Changing an antibody Fv against a thiamine-binding protein domain

The target was a thiamine-binding protein domain-containing protein, possibly just one domain of it. The site lay mostly on two helices and neighbouring loops, where lysines and glutamates mixed with small hydrophobic patches.

Target sequence: MPVVNVGFQVLPKVADDKVYAVVDKAIEVVQKSGVKYEVGAMETVMEGELDHLIEIVKKAQEVCVEAGASEVMTYIKIHYRPEGVSMDEKLAKYR

Starting Fv: VH: QVQLVQSGAEVKKPGASVKVSCKASGYTFTSYTIHWVRQAPGQGLEWMGYIYALNGNTKYNEKFKGKATMTSDTSASTAYMELSSLRSDDTAVYYCARVLFKIFAMDYWGQGTTVTVSS VL: DIVMTQSPSTLSASVGDRVTITCKASQSIYKWLAWYQQKPGKAPKLLISDAKKLQSGVPSRFSGSGSGTEFTLTISSLQPDDFATYFCQQYMSISSTFGQGTKLEIK

The two are predicted to dock like this:
Amino acid sequence: MPVVNVGFQVLPKVADDKVYAVVDKAIEVVQKSGVKYEVGAMETVMEGELDHLIEIVKKAQEVCVEAGASEVMTYIKIHYRPEGVSMDEKLAKYR
Amino acid sequence: QVQLVQSGAEVKKPGASVKVSCKASGYTFTSYTIHWVRQAPGQGLEWMGYIYALNGNTKYNEKFKGKATMTSDTSASTAYMELSSLRSDDTAVYYCARVLFKIFAMDYWGQGTTVTVSS
Amino acid sequence: DIVMTQSPSTLSASVGDRVTITCKASQSIYKWLAWYQQKPGKAPKLLISDAKKLQSGVPSRFSGSGSGTEFTLTISSLQPDDFATYFCQQYMSISSTFGQGTKLEIK
């Protein structure tokens, strides 16, 4: 199974002053998973096996609801190649 | 059938090191994290940390940073935990267990490795 | 760290009894709790994940309930094979913690 990149963003519907705290809980799911990831200003990008990364996104969404969100808009981007992809390779010359 | 088989019991002197192995079979080793849990004699369970076999990433319980080092060999489907500078209070049974991202609970455990540190 | 406190520490019961074991978290862990059974000299065995989800192969007399800070493991009709020590575990935080255990003994 090829290694892919998945970028995702959760937009939880909560009071404005609670948004970052709820998003932090979603990011903790990524942190404890062990996958390679980068938290950006607009999204979190993960690197791993596609099915596992999708399960992480689903869990992150669920954590938002458990933390008090009435709904969650979740945006997902997938970079897939049969031979695999690497964040480090894509970004090497810009770092 | 999922199986985690750990290396045998060890008796060590204070100041020594020990490396415990955990050989996995019956599943795709790189698809799961391997967690390490210790149980001192007559005591409860204490989470030590994990390694993710796909990329080698680790997380450690702060209590065991500097004490434990977790590694893996994907070609051998084996996780390792090395304990350094052993003291008598490191005497315990050490378990490996696998964790799936979906549930984050430890669904299969190794049989345990008893490490005894005596002067 | 999130402290997990189990009660009782020891429970004496007879075959056929209904027993409950409680686990309290020092802060909300939502549903992110597992229950394990451990027999002497053996590794723990996963019984229940996410507070209520019975693991495959675990008898239906085991059930879990609760959310937030208080959780309960129930055995509806105790069998001889159920005398063991039971642990809860939280996995809400990155640094996971276990309860101190409840030893279930034959009366």

H: and L: mark the antibody's heavy and light chains, each numbered sequentially; unprefixed residues belong to the target. All structures and binding outcomes here were predicted, not measured. Each candidate was compared with the reference, the best design so far.

1. This candidate changed F to D at position H:104, Y to L at L:30 and S to I at L:93. H:F104, in CDR-H3, lay against V29, K32, S33 and K59; L:Y30 covered E66 and A67; L:S93 grazed K32. The changes were predicted to leave the Fv less able to bind. No reliable pose emerged, possibly because aspartate could not replace the ring's packing.

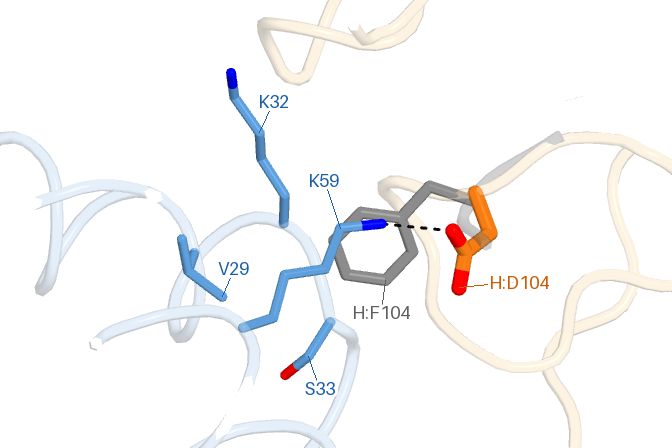
F to D at H:104, old side chain gray and new orange, with target residues V29, K32, S33 and K59 blue. Dashes in these pictures mark polar contacts in a single prediction; some don't hold up in repeat predictions, and the text doesn't count them.

2. Next came L to Y at position H:54, which skimmed G48, and K to S at H:102, which rested on E55 and hydrogen-bonded to K59 through its backbone. The pair was a large predicted loss for binding. Placement was uncertain, but serine may have been too short to reach E55.

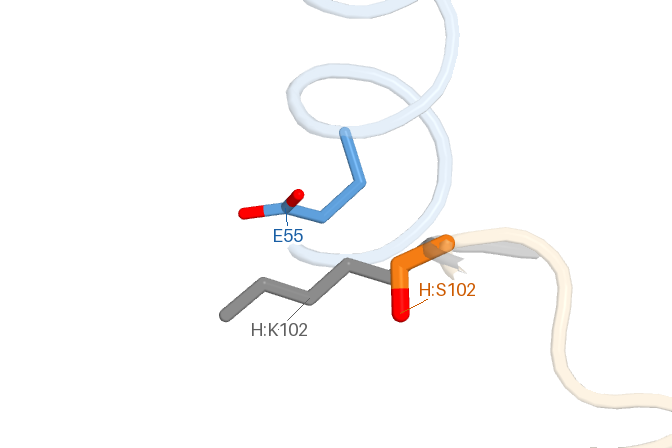
K to S at H:102, beside target E55.

3. The light chain took W to K at position L:32, M to L at L:92 and I to L at L:94. The tryptophan covered K59, E62 and V63; the methionine touched K25, its backbone bonding to K32; the isoleucine leaned on K32. Affinity was expected to fall sharply. No dependable complex formed, perhaps because a positive charge replaced a broad ring near K59.

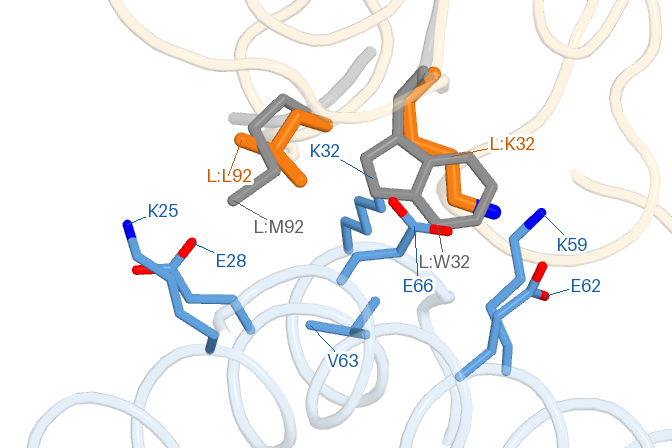
W to K at L:32 and M to L at L:92, overlaid on the reference pose near target K25, K32, K59 and E62.

4. This candidate paired N to W at position H:55, which bonded to the G34 backbone, with F to K at H:101, which nestled against S33, H52 and I56. According to the prediction, it held the target far worse. Its contacts were unresolved; losing either the small polar group or the ring could have been responsible.

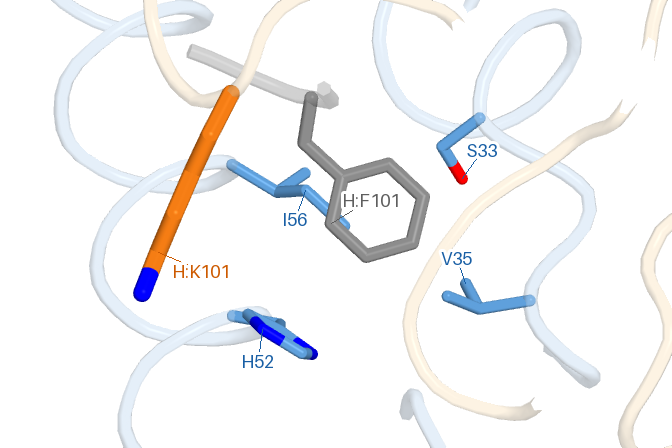
F to K at H:101, overlaid on the reference pose near target S33, V35, H52 and I56.

5. The changes were T to Y at position H:33, Y to E at H:50 and Y to W at L:30. H:T33 brushed S33, H:Y50 bonded to the Q31, K32 and G34 backbone, and L:Y30 covered E66 and A67. The modelled variant was much less able to bind. It found no convincing pose, plausibly because glutamate cannot donate hydrogen bonds as tyrosine does.

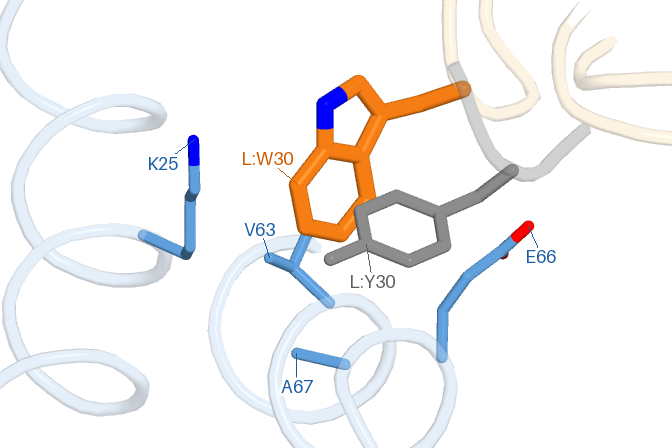
Y to W at L:30, with target K25, V63, E66 and A67.

6. Here K to T at position H:102 and F to W at H:104 joined K to M at L:31. The first two had packed around E55 and V29 respectively, while L:K31 formed a salt bridge with E62. Together they were a heavy computed loss. The geometry was unclear, though methionine could not keep that bridge and tryptophan may have been too bulky.

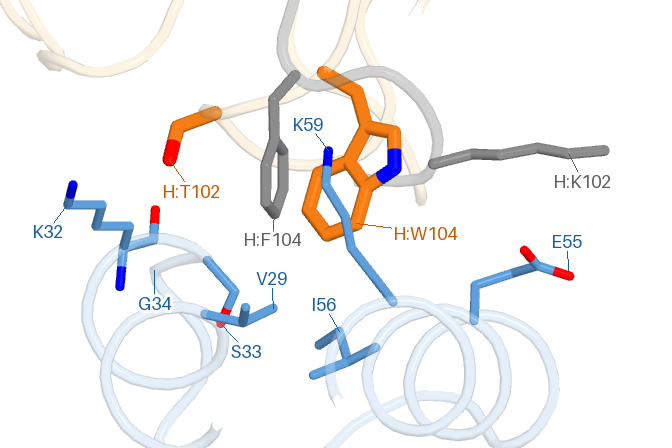
F to W at H:104 and K to T at H:102, with target V29, K32, E55 and K59.

7. This candidate combined L to R at position H:54, I to V at H:103 and D to S at L:50. The first two only grazed G48 and K59 respectively, whereas L:D50 formed a salt bridge with K59. Predicted affinity dropped steeply. With no trustworthy pose, the added positive charge and the removed negative one both remained suspects.

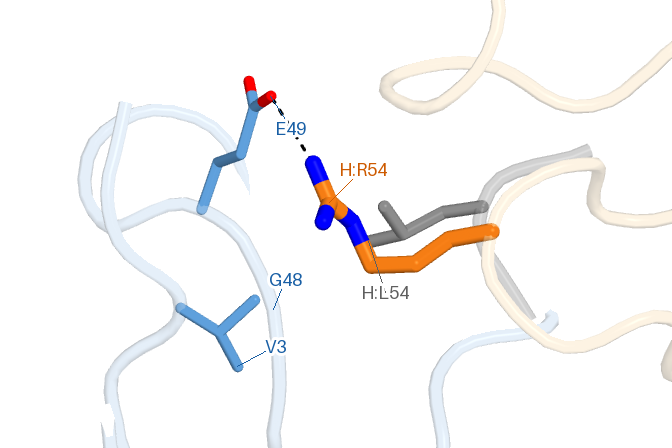
L to R at H:54, with target V3, G48 and E49.

8. K to E at position H:102, which lay along E55, came with S to W at L:93, which scarcely met K32. In the prediction, these made the Fv far worse at holding the target. No pose was secure, but glutamate beside E55 might have been repelled.

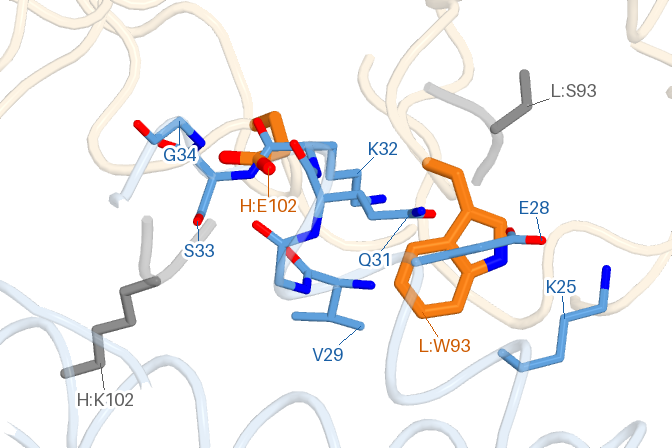
K to E at H:102 and S to W at L:93, overlaid on the reference pose near target K25, E28 and K32.

9. Next were I to V at position H:103, F to R at H:104 and I to L at L:94. H:I103 brushed K59, H:F104 sat between K32 and K59, and L:I94 touched K32. The Fv was predicted to be much less able to bind. It could not be placed reliably; arginine between two lysines was a plausible cause.

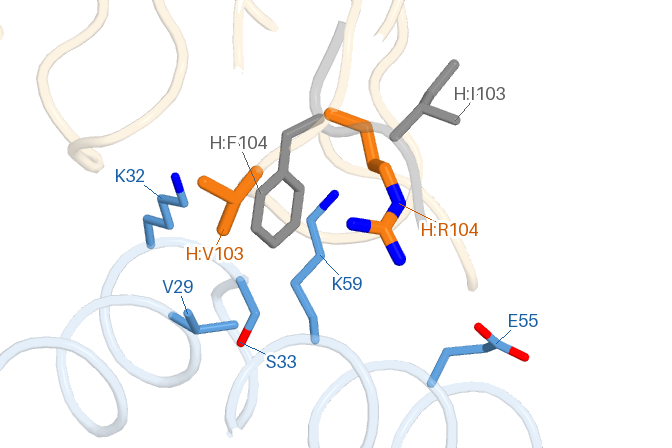
F to R at H:104 and I to V at H:103, overlaid on the reference pose near target V29, K32 and K59.

10. This candidate carried S to N at position H:31, F to Y at H:101 and Y to I at L:30. The serine bonded to E49, the phenylalanine met S33, H52 and I56, and the tyrosine covered E66 and A67. The set was a large predicted loss. Contacts were uncertain, but the H:101 niche may have lacked room for a hydroxyl.

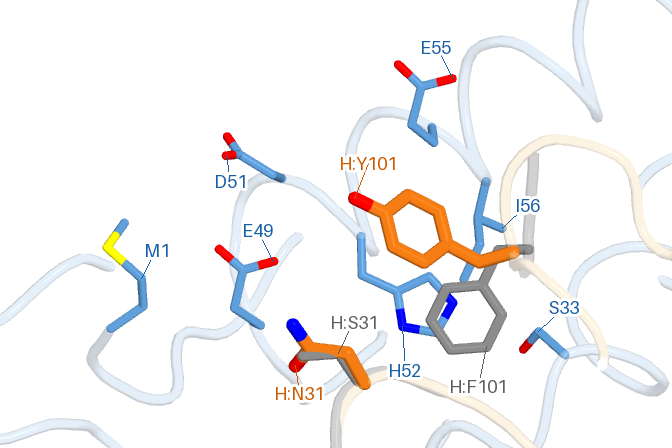
F to Y at H:101 and S to N at H:31, with target S33, E49, H52 and I56.

11. The heavy chain took Y to T at position H:52, K to Q at H:59 and F to S at H:101. H:Y52 lay over G34 and V35, H:K59 skimmed Q31, and H:F101 sat against H52 and I56. Affinity was expected to decrease greatly. No firm pose resulted, perhaps because small polar residues replaced two packing rings.

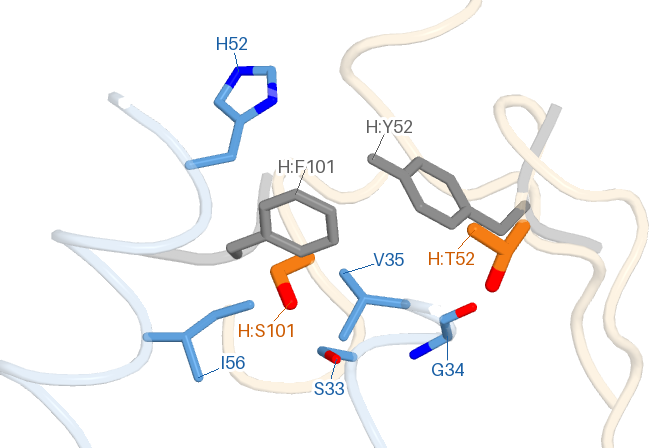
F to S at H:101 and Y to T at H:52, overlaid on the reference pose near target G34, V35, H52 and I56.

12. The changes were S to G at position H:31, T to G at H:33 and Y to N at H:50, which had respectively bonded to E49, brushed S33 and gripped the backbone around K32. The modelled Fv held the target far worse. Its placement was doubtful; asparagine probably lacked tyrosine's reach, and the glycines may have loosened CDR-H1.

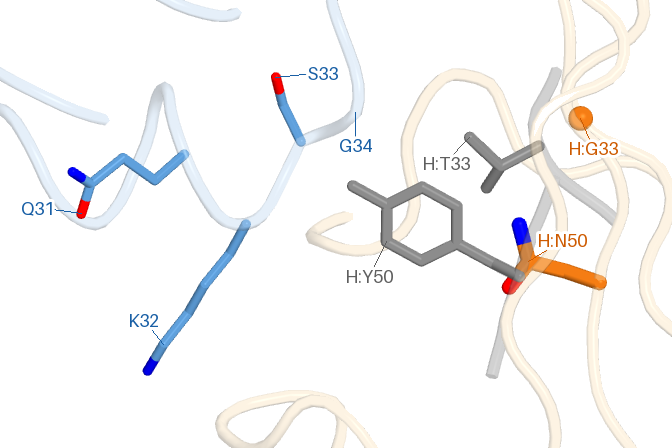
Y to N at H:50 and T to G at H:33, with target Q31, K32, S33 and G34.

13. F to I at position H:104, against V29, K32, S33 and K59, accompanied Y to L at L:30, over E66 and A67. The pair was predicted to leave the Fv much less able to bind, so the starting design remained the reference. No clear pose emerged; H:104 perhaps needed phenylalanine's shape as well as its hydrophobicity.

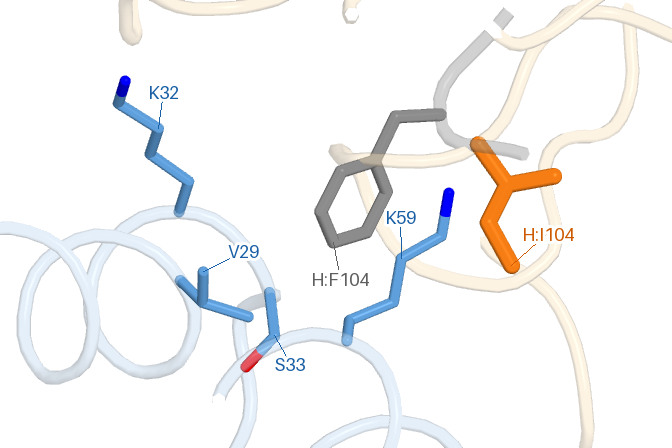
F to I at H:104, with target V29, K32, S33 and K59.

14. This candidate combined L to Y at position H:54, M to L at L:92 and S to F at L:96. H:L54 skimmed G48, L:M92 contacted K25 and K32, and L:S96 had no consistent partner. The set was a predicted gain and became the reference. H:Y54 lay against G48 and E49 and bonded to the E49 backbone, while L:F96 pressed on K32. L:Y30 also reached V63, and L:S93 bonded to E28. The new aromatic packing probably outweighed the faint contacts of L:L92 and the lost bonds from H:S31 to E49 and H:Y50 to the K32 backbone.

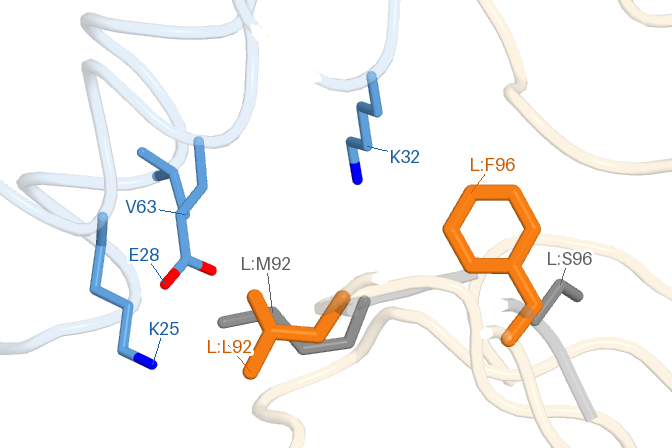
M to L at L:92 and S to F at L:96, with target K25, E28, K32 and V63.

15. Next came Y to L at position L:30, W to Y at L:32 and S to I at L:93. L:Y30 covered V63, E66 and A67; L:W32 covered K59, E62 and V63; L:S93 bonded to E28. Predicted affinity increased, and all three were kept. L:L30 retained E66 and A67, L:I93 packed against E28, and L:Y32 touched V63 and E66 while hydrogen-bonding to E62. That bond may have helped offset a cost at L:D50, which lost its K59 salt bridge and sat near the like-charged E62.

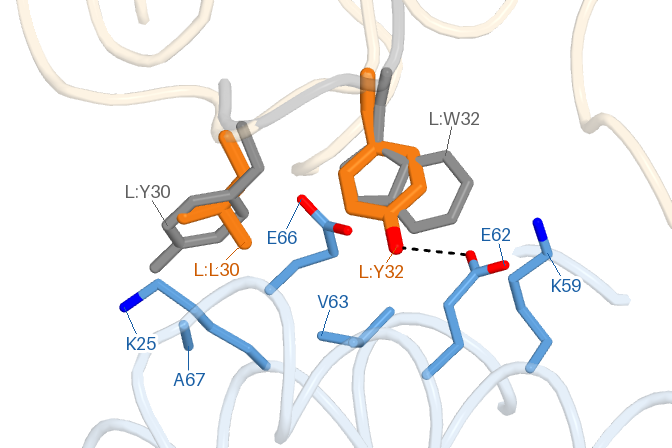
W to Y at L:32 and Y to L at L:30, with target E62, V63, E66 and A67.

16. L to D at position H:100, which had no lasting target contact, came with I to L at L:94, which leaned on K32 and bonded to E28 through its backbone. According to the prediction, the Fv held the target better, and both were kept. H:D100 still had no steady partner, and L:L94 made the same contacts. The H:Y54 bond to the E49 backbone appeared again, but contacts at the changed positions did not explain the gain.

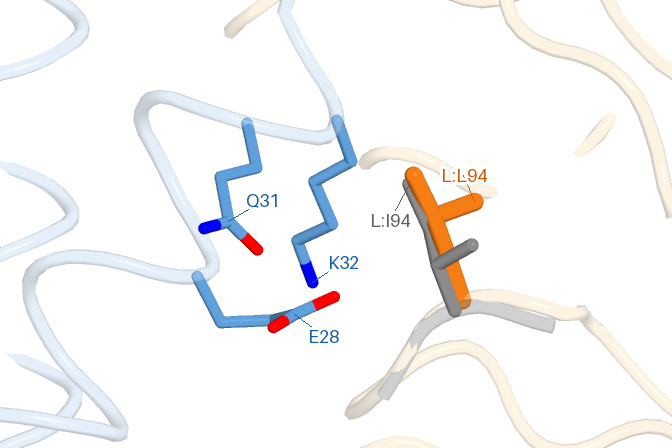
I to L at L:94, with target E28, Q31 and K32.

Candidate 16, which also carried the changes from 14 and 15, was the best overall. It had a confidently modelled interface and was predicted to bind far better than the start.

Final Fv: VH: QVQLVQSGAEVKKPGASVKVSCKASGYTFTSYTIHWVRQAPGQGLEWMGYIYAYNGNTKYNEKFKGKATMTSDTSASTAYMELSSLRSDDTAVYYCARVDFKIFAMDYWGQGTTVTVSS VL: DIVMTQSPSTLSASVGDRVTITCKASQSILKYLAWYQQKPGKAPKLLISDAKKLQSGVPSRFSGSGSGTEFTLTISSLQPDDFATYFCQQYLILSFTFGQGTKLEIK

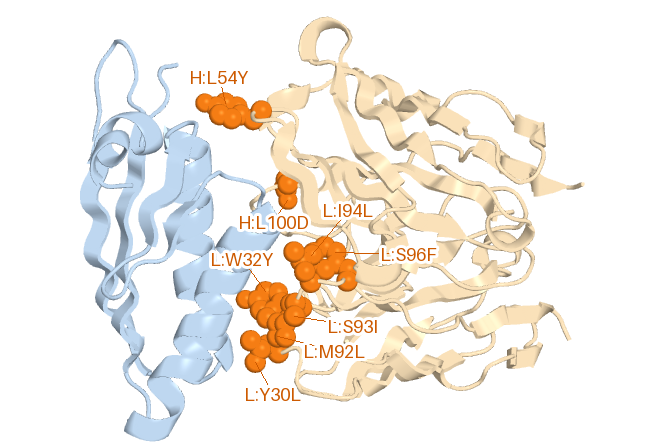
The final complex, target pale blue and binder pale orange, with side chains differing from the start as orange spheres.

The predictions favored aromatic packing around target K32 and its neighbours: phenylalanines at H:101, H:104 and L:96, and tyrosines at H:50 and H:52, with H:N55 and H:N57 bonding to the G34 backbone. Near the glutamates, they favored tyrosines that both packed and hydrogen-bonded, at H:54 and L:32, plus lysines at H:102 and L:31, facing E55 and E62. Aliphatic side chains suited L:30, L:93 and L:94.

They argued against replacing H:Y50, H:F101, H:K102 or H:F104, since every candidate that did so lost predicted binding, even with similar side chains. No change was tested alone, however, so these assignments remained inferences. Five of the retained changes had also appeared in losing candidates, so a poor combination was weak grounds for discarding each of its parts.